The target is a tRNA-specific adenosine deaminase from a Flavobacteriales bacterium: MAQELDKNTPKQIAEDERFMRMALLEAEEAGAIDEVPVGAVIVSRGSVIARGHNLCERLRDFTAHAEMQAFTSASEFVGGKFLDECTLYVTLEPCPMCAGAGFWTRIGRIVYGAKDLKRGYGRWIVSPEKEGHGGQVGENGLLHPKTLVTSGILEKECSQLVKDFFVSKRLKNTK

The starting design is a helical minibinder of 65 residues: MTPDEAFESARNPTDLFAAMERAIEAYDEAGGPRDSPERRRLRALYREAMRLHIEQVFEEFRRSR

Folding the sequences together gives this model.
């Protein structure tokens, strides 16, 4: 198993929580404008270089996820270079589209808060040996093979925010 | 120092980052409803500090090229 990081030292965990809390405030912003509350920031060398939150309803664009906004901004920031020295912090497990964007940008590390069992990229990871299909999907699934992944940072807060949003929306709509 | 004072006194990307963190701390401590006026105000302060932080980090990056 990939190492449990000494990269997961208390110092690294605290840093990850620091940036995830920023992503969480981006998620709160989406919720305040009645968007699914997912938020993201991209960090390079300790500095935030991009942010995003879900804008699917506002832009009438089902691909306008928090990660897509952040990746686009970060790519502009670095002048079209790869993001291999950058970390994406996102409050909800990336979907397959955003995992694919991570592949193209060669994002160095993805840190996410809450799992998304229905739409997260992890649902699409298939072991070729177990399934007998001979596919190319490895342990990173759709992500670049060198992309590091950390999950569960501020997981309860991230999960609760999404839950509260959908409870609130159901009560307003009563259907 | 209040989050507002931290933001107004900020002079560089490091100061702006600290102002963002102060606003986040105050946001967490405020209590009350998720969308209370005070929480909305603090989130707005955080977002403006971050906007300026990113702008100044970008300017430094561009000059170092």
């Amino acid at each position: 198993m990939a190492q449990e990081l000494d990269k997961n030292t208390p110092k690294q965990i605290a840093e990850d929580e620091r940036f995830m809390r920023m992503a969480l405030l981006e998620a709160e912003e989406a919720g305040a404008i009645d968007e699914v509350p997912v938020g993201a920031v991209i960090v390079s060398r300790g500095s935030v270089i991009a942010r995003g939150h879900n804008l699917c309803e506002r832009l009438r664009d089902f691909t306008a996820h928090a990660e897509m906004q952040a990746f686009t901004s970060a790519s502009e920031f670095v002048g079209g270079k790869f993001l291999d020295e950058c970390t994406l912090y996102v409050t909800l497990e990336p979907c397959p589209m955003c995992a694919g964007a991570g592949f193209w940008t060669r994002i160095g590390r993805i840190v996410y808060g809450a799992k998304d069992l229905k739409r997260g990229y992890g649902r699409w990871i298939v072991s070729p040996e177990k399934e007998g299909h001979g596919g190319q999907v490895g342990e990173n699934g759709l992500l670049h093979p060198k992309t590091l992944v950390t999950s569960g940072i501020l997981e309860k807060e991230c999960s609760q925010l999404v839950k509260d949003f959908f409870v609130s929306k159901r009560l307003k709509n009563t259907k | 120092m209040t989050p507002d004072e931290a933001f107004e006194s900020a002079r560089n990307p490091t100061d702006l980052f600290a102002a963002m963190e102060r606003a986040i701390e105050a946001y967490d401590e405020a209590g009350g409803p998720r969308d209370s006026p005070e929480r909305r105000r603090l989130r707005a302060l955080y977002r403006e500090a971050m906007r300026l932080h990113i702008e100044q980090v970008f300017e430094e990056f561009r000059r170092s090229r």

The site has two parts. A target helix presents hydrophobic F19, M22 and L25 between basic R18 and R21 at one end and acidic E26, E28 and E29 at the other. Beside it lie a strand running from S47 to R51 and, on another helix, F77. The binder's second helix meets the first part through F17, E21, I24, Y27 and D28, and R34 reaches it from the following loop. The binder's third helix crosses both parts, from R43 to F61. All structures here are computed models, and the binding outcomes drawn from them are predictions, not measurements. Swaps always name binder residues, and each variant is built on the best design so far and compared with it.

E21→L + R65→H is predicted to diminish binding sharply. Binder E21 forms a salt bridge with target R18, which leucine cannot do, while histidine should ease the repulsion between the binder's terminal R65 and target K81. The variant cannot be placed reliably on the target, so neither effect can be confirmed. The starting design stays.

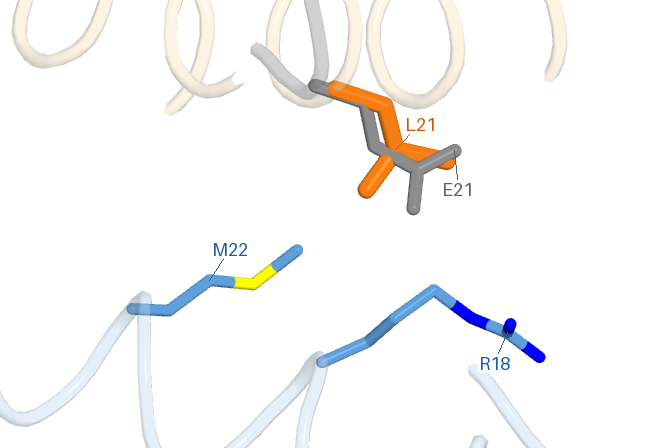
E21→L beside target R18 and M22, with the old side chain gray, the new one orange and target residues blue. Throughout, dashed lines are the polar contacts of just the one model drawn; some don't hold up in repeat predictions, and the text doesn't count them.

I24→L + R43→L gives a large predicted loss. Binder I24 rests against target R21 and M22, and binder R43 lies along target L25 and E28 while pairing with E29. No dependable complex emerges, but removing a positive charge from this acidic patch is a plausible cause.

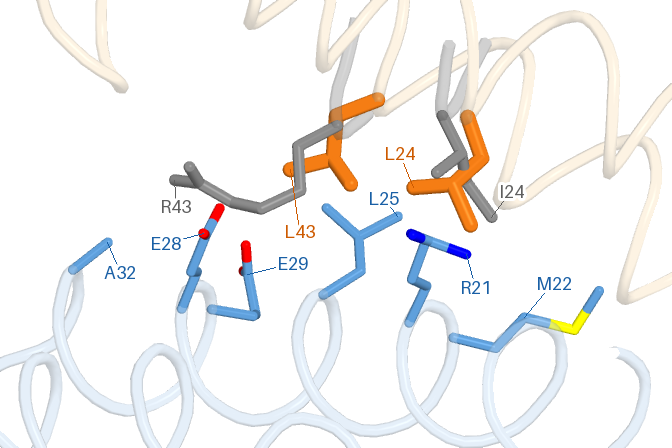
I24→L and R43→L near target R21, M22, L25, E28 and E29.

Y27→H + F58→I underperforms badly in silico. Both swaps give up a large aromatic ring, one covering target L25 and E28, the other touching target F77. Smaller side chains may cover these surfaces less well, although the binding mode is too uncertain to show it.

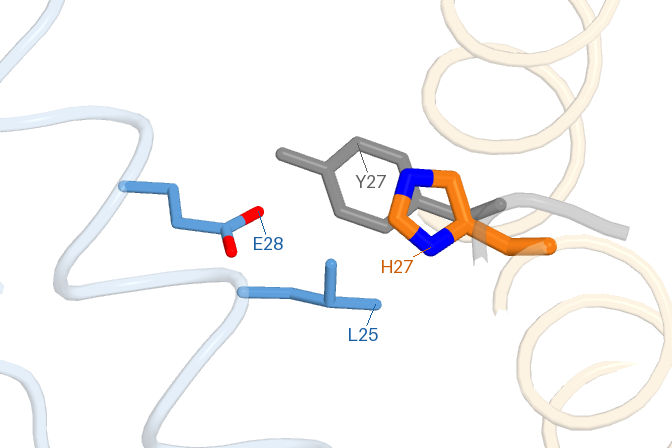
Y27→H next to target L25 and E28.

With F58→Y + F61→Y, predicted binding is improved. Both rings, on the binder's third helix, keep their contact with target F77. Binder Y61 also reaches target V78 and hydrogen-bonds to its backbone. Adding a polar anchor while preserving the aromatic packing probably helps, though the swaps are not tested separately. Both are carried forward in what is now the best design so far.

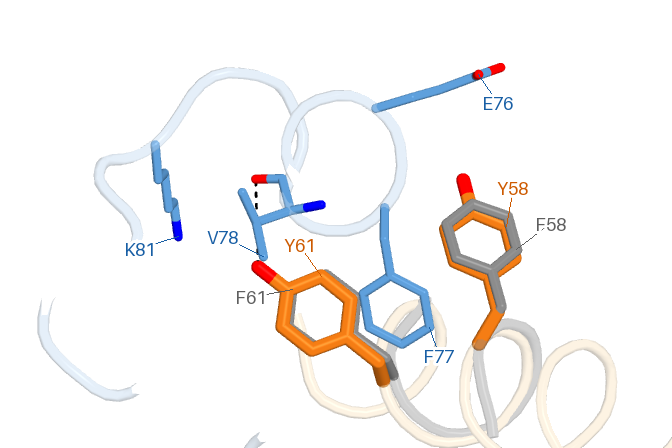
F58→Y and F61→Y around target F77 and V78.

M50→L + H53→M reduces predicted binding severely. Binder M50 spans the target's helix and strand, touching M22, V48 and R51, and binder H53 hydrogen-bonds to the backbone of target V48. Leucine has less reach, and methionine cannot donate that bond. Either could matter, as the model settles on no clear arrangement.

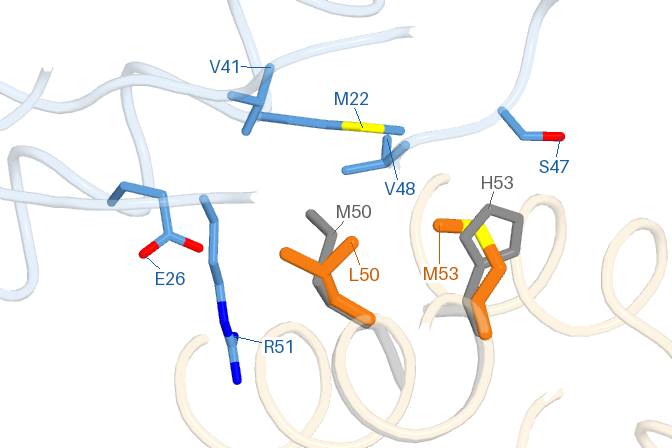
M50→L and H53→M, laid onto the earlier design's pose, near target M22, V48 and R51.

F17→L + E21→T + I24→V leaves predicted binding essentially unchanged. Binder L17 keeps target F19 and M22 but lets go of R18, and binder V24 touches the same residues as the isoleucine. Binder T21 still lies against target R18 without the salt bridge, which suggests that this bridge is dispensable. The second helix tolerates this set of smaller side chains, but the swaps are not kept.

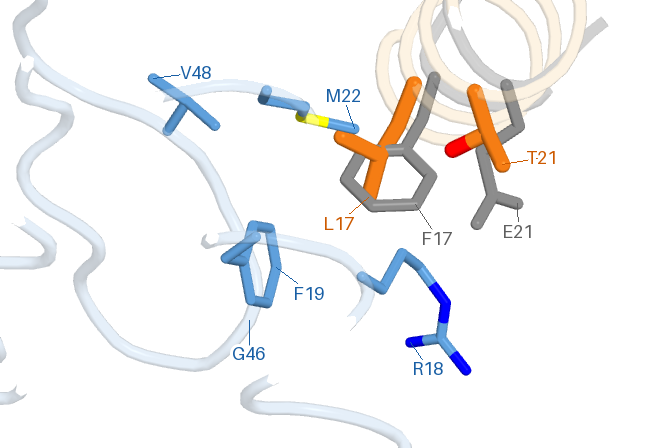
F17→L and E21→T beside target R18, F19 and M22.

I54→M + V57→A brings a steep predicted loss. Binder I54 sits between the target's V48–A50 stretch and F77, whereas methionine leaves F77 and extends toward R51. At binder position 57, alanine keeps target F77 but no longer reaches S47. Compact, branched side chains appear to fill the space between strand and helix better than this pair.

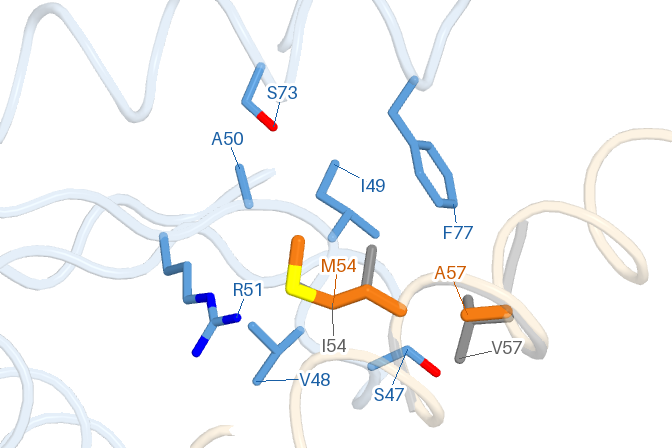
I54→M and V57→A among target S47, V48, I49, R51 and F77.

F17→Y + R34→K + I54→P is predicted to diminish binding greatly. Tyrosine adds a hydroxyl near target F19 and M22, and lysine shortens the side chain that pairs with target E28 and D164. Proline replaces a central hydrophobic residue and is likely to distort the binder's third helix. That makes it the leading suspect, though there is no trustworthy complex to inspect.

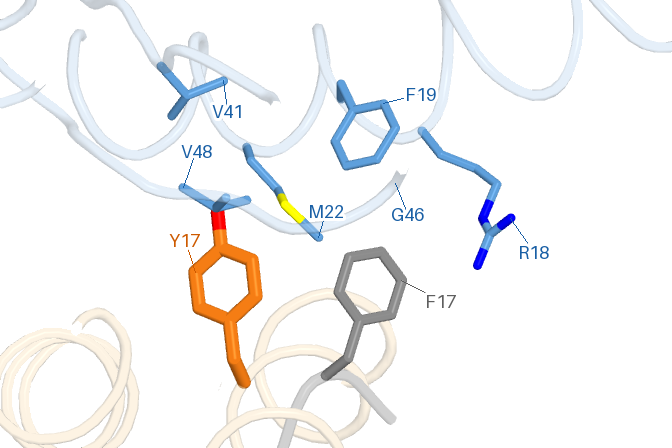
F17→Y, laid onto the earlier design's pose, near target R18, F19 and M22.

F17→L + D35→N + Y61→R outperforms the best design so far in silico. Binder L17 keeps the phenylalanine's contacts with target R18, F19 and M22. In the binder's loop, D35 only grazes target A32, but N35 sits against it and hydrogen-bonds to its backbone, as an amide donor can. Neighboring binder R34 moves from target L161 and D164 to G31 and A32, still paired with E28.

Binder R61 trades target V78 for hydrogen bonds to the side chain and backbone of S44, keeping F77 and coming close to the like-charged R45. The new bonds at both ends of the interface plausibly outweigh that repulsion and the loss of binder D28's salt bridge to target R21. No swap can take sole credit, and all three are carried forward.

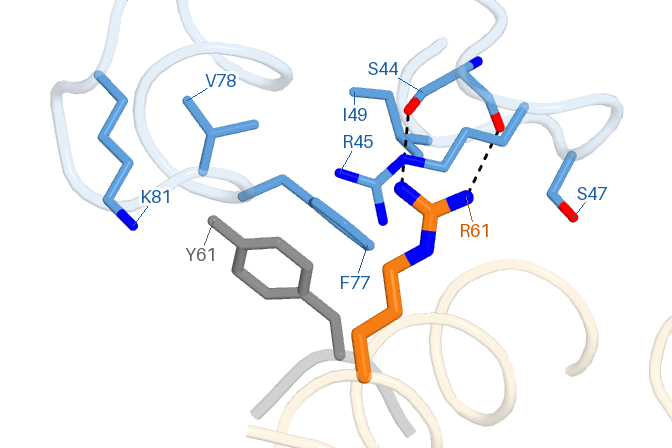
Y61→R near target S44, R45 and F77.

For E21→L + R34→G + V57→Y, predicted binding is much reduced. The swaps remove the charges facing target R18 and E28 and put a bulky ring where valine fits against target S47 and F77. Crowding or a looser loop could be responsible, but the binder's position is unresolved.

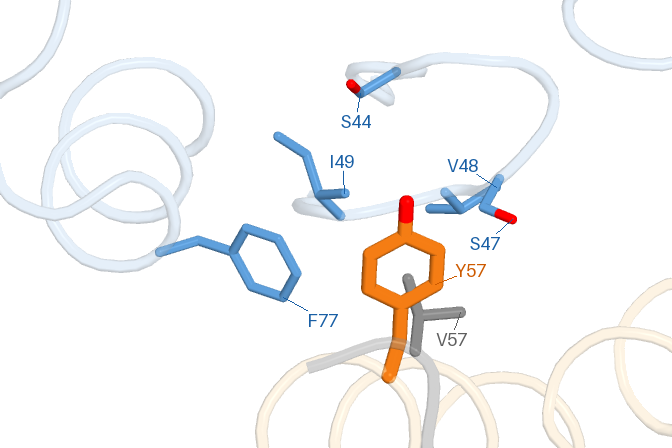
V57→Y beside target S47 and F77.

M20→I + N35→E + R43→I underperforms by a wide margin in silico. Binder position 20 loses its faint touch on target M22, and E35 forfeits the hydrogen bond to target A32. Binder I43 only brushes target L25 and E29, with no salt bridge. The binder's R39 and R47 form new pairs with target glutamates, apparently without compensating, and its second helix loses contact with target R18 and R21 at positions 17 and 24.

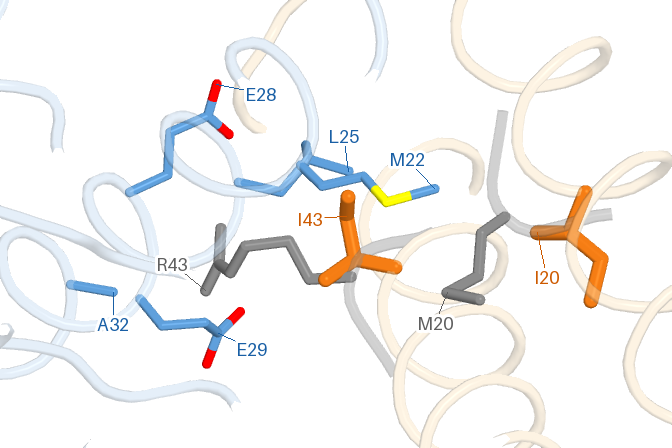
R43→I and M20→I near target M22, L25, E28 and E29.

R34→Y + R43→S + V57→A produces a large predicted loss. It removes the arginines paired with target E28 and E29 and shrinks the side chain against target S47 and F77. Losing charge complementarity is a reasonable explanation, although no credible pose is available to support it.

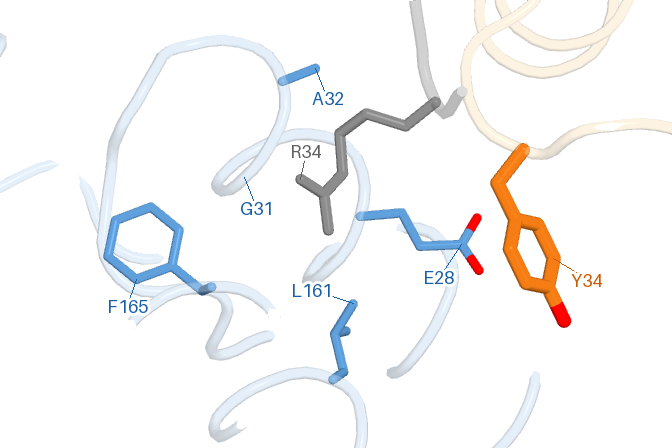
R34→Y near target E28, G31 and A32.

I24→T + N35→K + Y58→I is predicted to diminish binding heavily. Binder T24 still touches target R21, M22 and L25, but brings a hydroxyl to a largely nonpolar contact where the similarly sized valine is tolerated. Binder K35 makes no lasting contact, so the bond to target A32 disappears. Binder I58 retains target F77, yet binder I54 loses it, suggesting looser packing there.

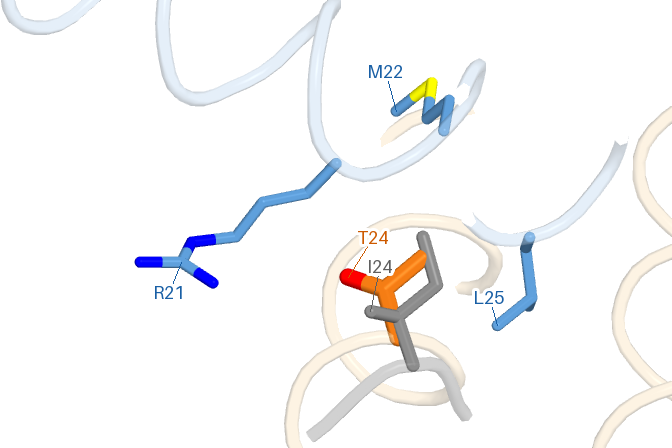
I24→T against target R21, M22 and L25.

With V57→T + R61→K, predicted binding is greatly reduced. Both new residues still touch target F77, but threonine loses S47, and lysine loses S44 and its hydrogen bonds. The binder also shifts, pulling its I24 off target R21 and M22. Lysine preserves the charge, so the forked shape and hydrogen bonding of arginine may be what suits this spot.

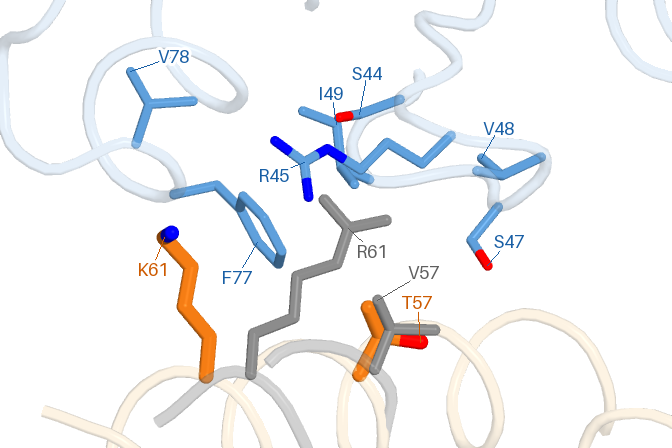
R61→K and V57→T near target S44, S47 and F77.

L17→F + R34→Y + R43→F underperforms severely in silico, and its placement is unreliable. Phenylalanine at binder position 17 is already accommodated in earlier designs, so suspicion falls on the other swaps. Their rings offer bulk but cannot replace the salt bridges to target E28 and E29.

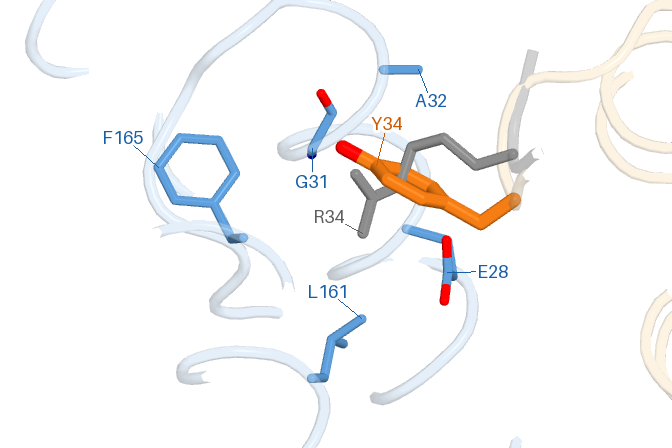
R34→Y, laid onto the earlier design's pose, near target E28, G31 and A32.

R34→D + R47→Q gives a clear predicted loss. Binder D34 puts a negative charge beside target E28, turning attraction into repulsion, and Q47 only skims target E29 where arginine formed a salt bridge. Binder N35 also loses its bond to target A32. The result fits a preference for positive charge along this end of the target helix.

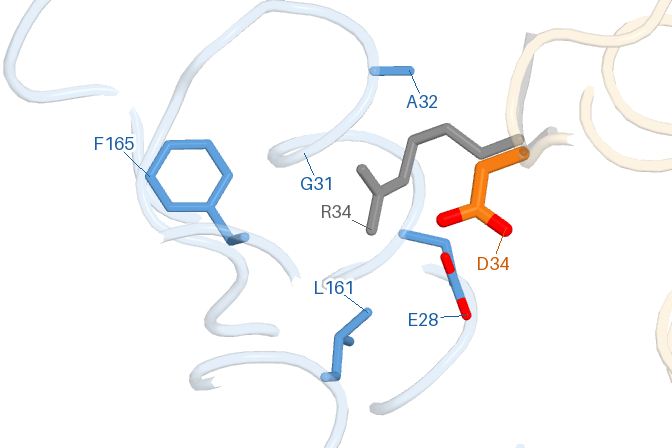
R34→D near target E28, G31 and A32.

R43→E + Y58→E is predicted to diminish binding. Binder E43 gives up target L25 and E29 and sits close to the like-charged E28. Binder E58 still touches target F77, though a carboxylate is a poor partner for that ring. New salt bridges from binder R39 to target E28 and from binder R61 to target E85 may soften the loss, but the contacts do not explain why reversing the charge at position 43 costs less than the variants that neutralize it.

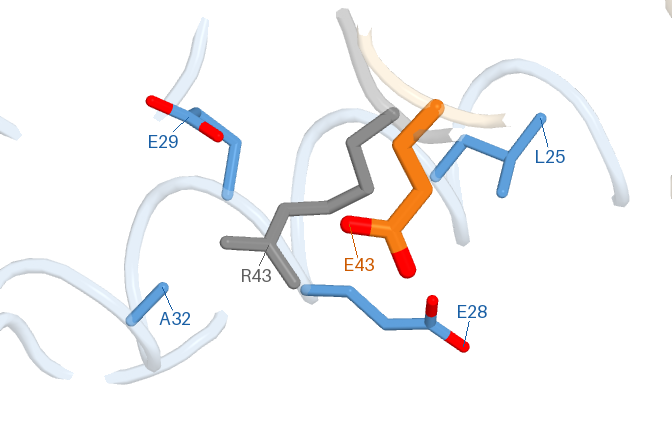
R43→E beside target L25, E28 and E29.

L17→T + N35→G + Y58→I leaves predicted binding far lower. Binder T17 has no steady hold on target R18, F19 or M22, and G35 has no side chain to bond to target A32. Binder I58 keeps target F77, while binder R34 swings back to target L161 and D164. Weakening both the hydrophobic contact and the loop anchor probably accounts for the result.

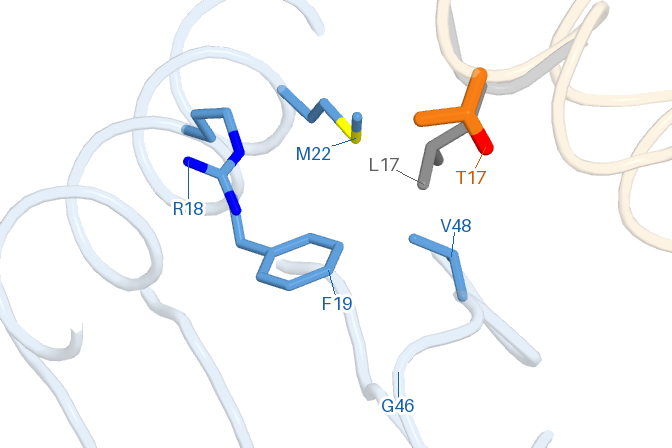
L17→T near target R18, F19 and M22.

N35→G + H53→Y + R61→K results in a large predicted loss. Binder G35 lets go of target A32, Y53 touches target V48 without bonding to its backbone, and K61 keeps F77 but loses S44. Each swap removes hydrogen bonding to the target backbone, which suggests that these anchors matter collectively.

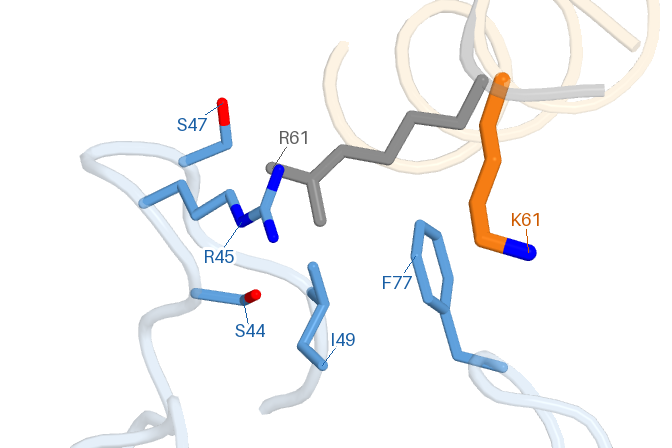
R61→K near target S44, R45 and F77.

The best design overall carries F17→L + D35→N + F58→Y + F61→R. It far outperforms the starting design in silico, and its interface is modeled with confidence: MTPDEAFESARNPTDLLAAMERAIEAYDEAGGPRNSPERRRLRALYREAMRLHIEQVYEERRRSR

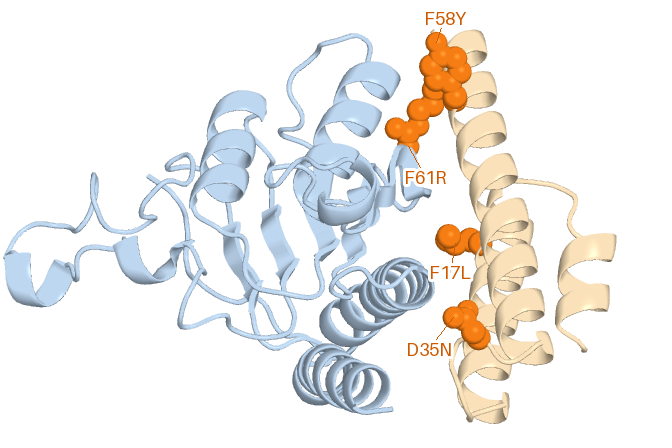
The final complex, with the target pale blue, the binder pale orange and side chains that differ from the start as orange spheres.

The predictions favor a hydrophobic center held by polar anchors, although every variant combines swaps, so individual preferences remain inferences. Over target F19, M22 and L25, they favor leucine or phenylalanine at binder position 17, isoleucine or valine at 24, and tyrosine at 27. Binder Y46, never swapped, also lies here and hydrogen-bonds to target M22's backbone and to E26. Along the target strand and F77, they favor binder M50, branched hydrophobic residues at 54 and 57, and an aromatic ring at 58.

Facing target E28 and E29, the models prefer arginines at binder positions 34, 43 and 47, whereas the charge at 21 seems optional. They also favor side chains that bond to the target backbone: binder N35 to A32, H53 to V48 and R61 to S44. The changes to avoid, on these predictions, are neutral or acidic replacements for the arginines at 34, 43 and 47, threonine at 17, 24 or 57, lysine at 61, proline within the third helix, and a much smaller or larger side chain at 57.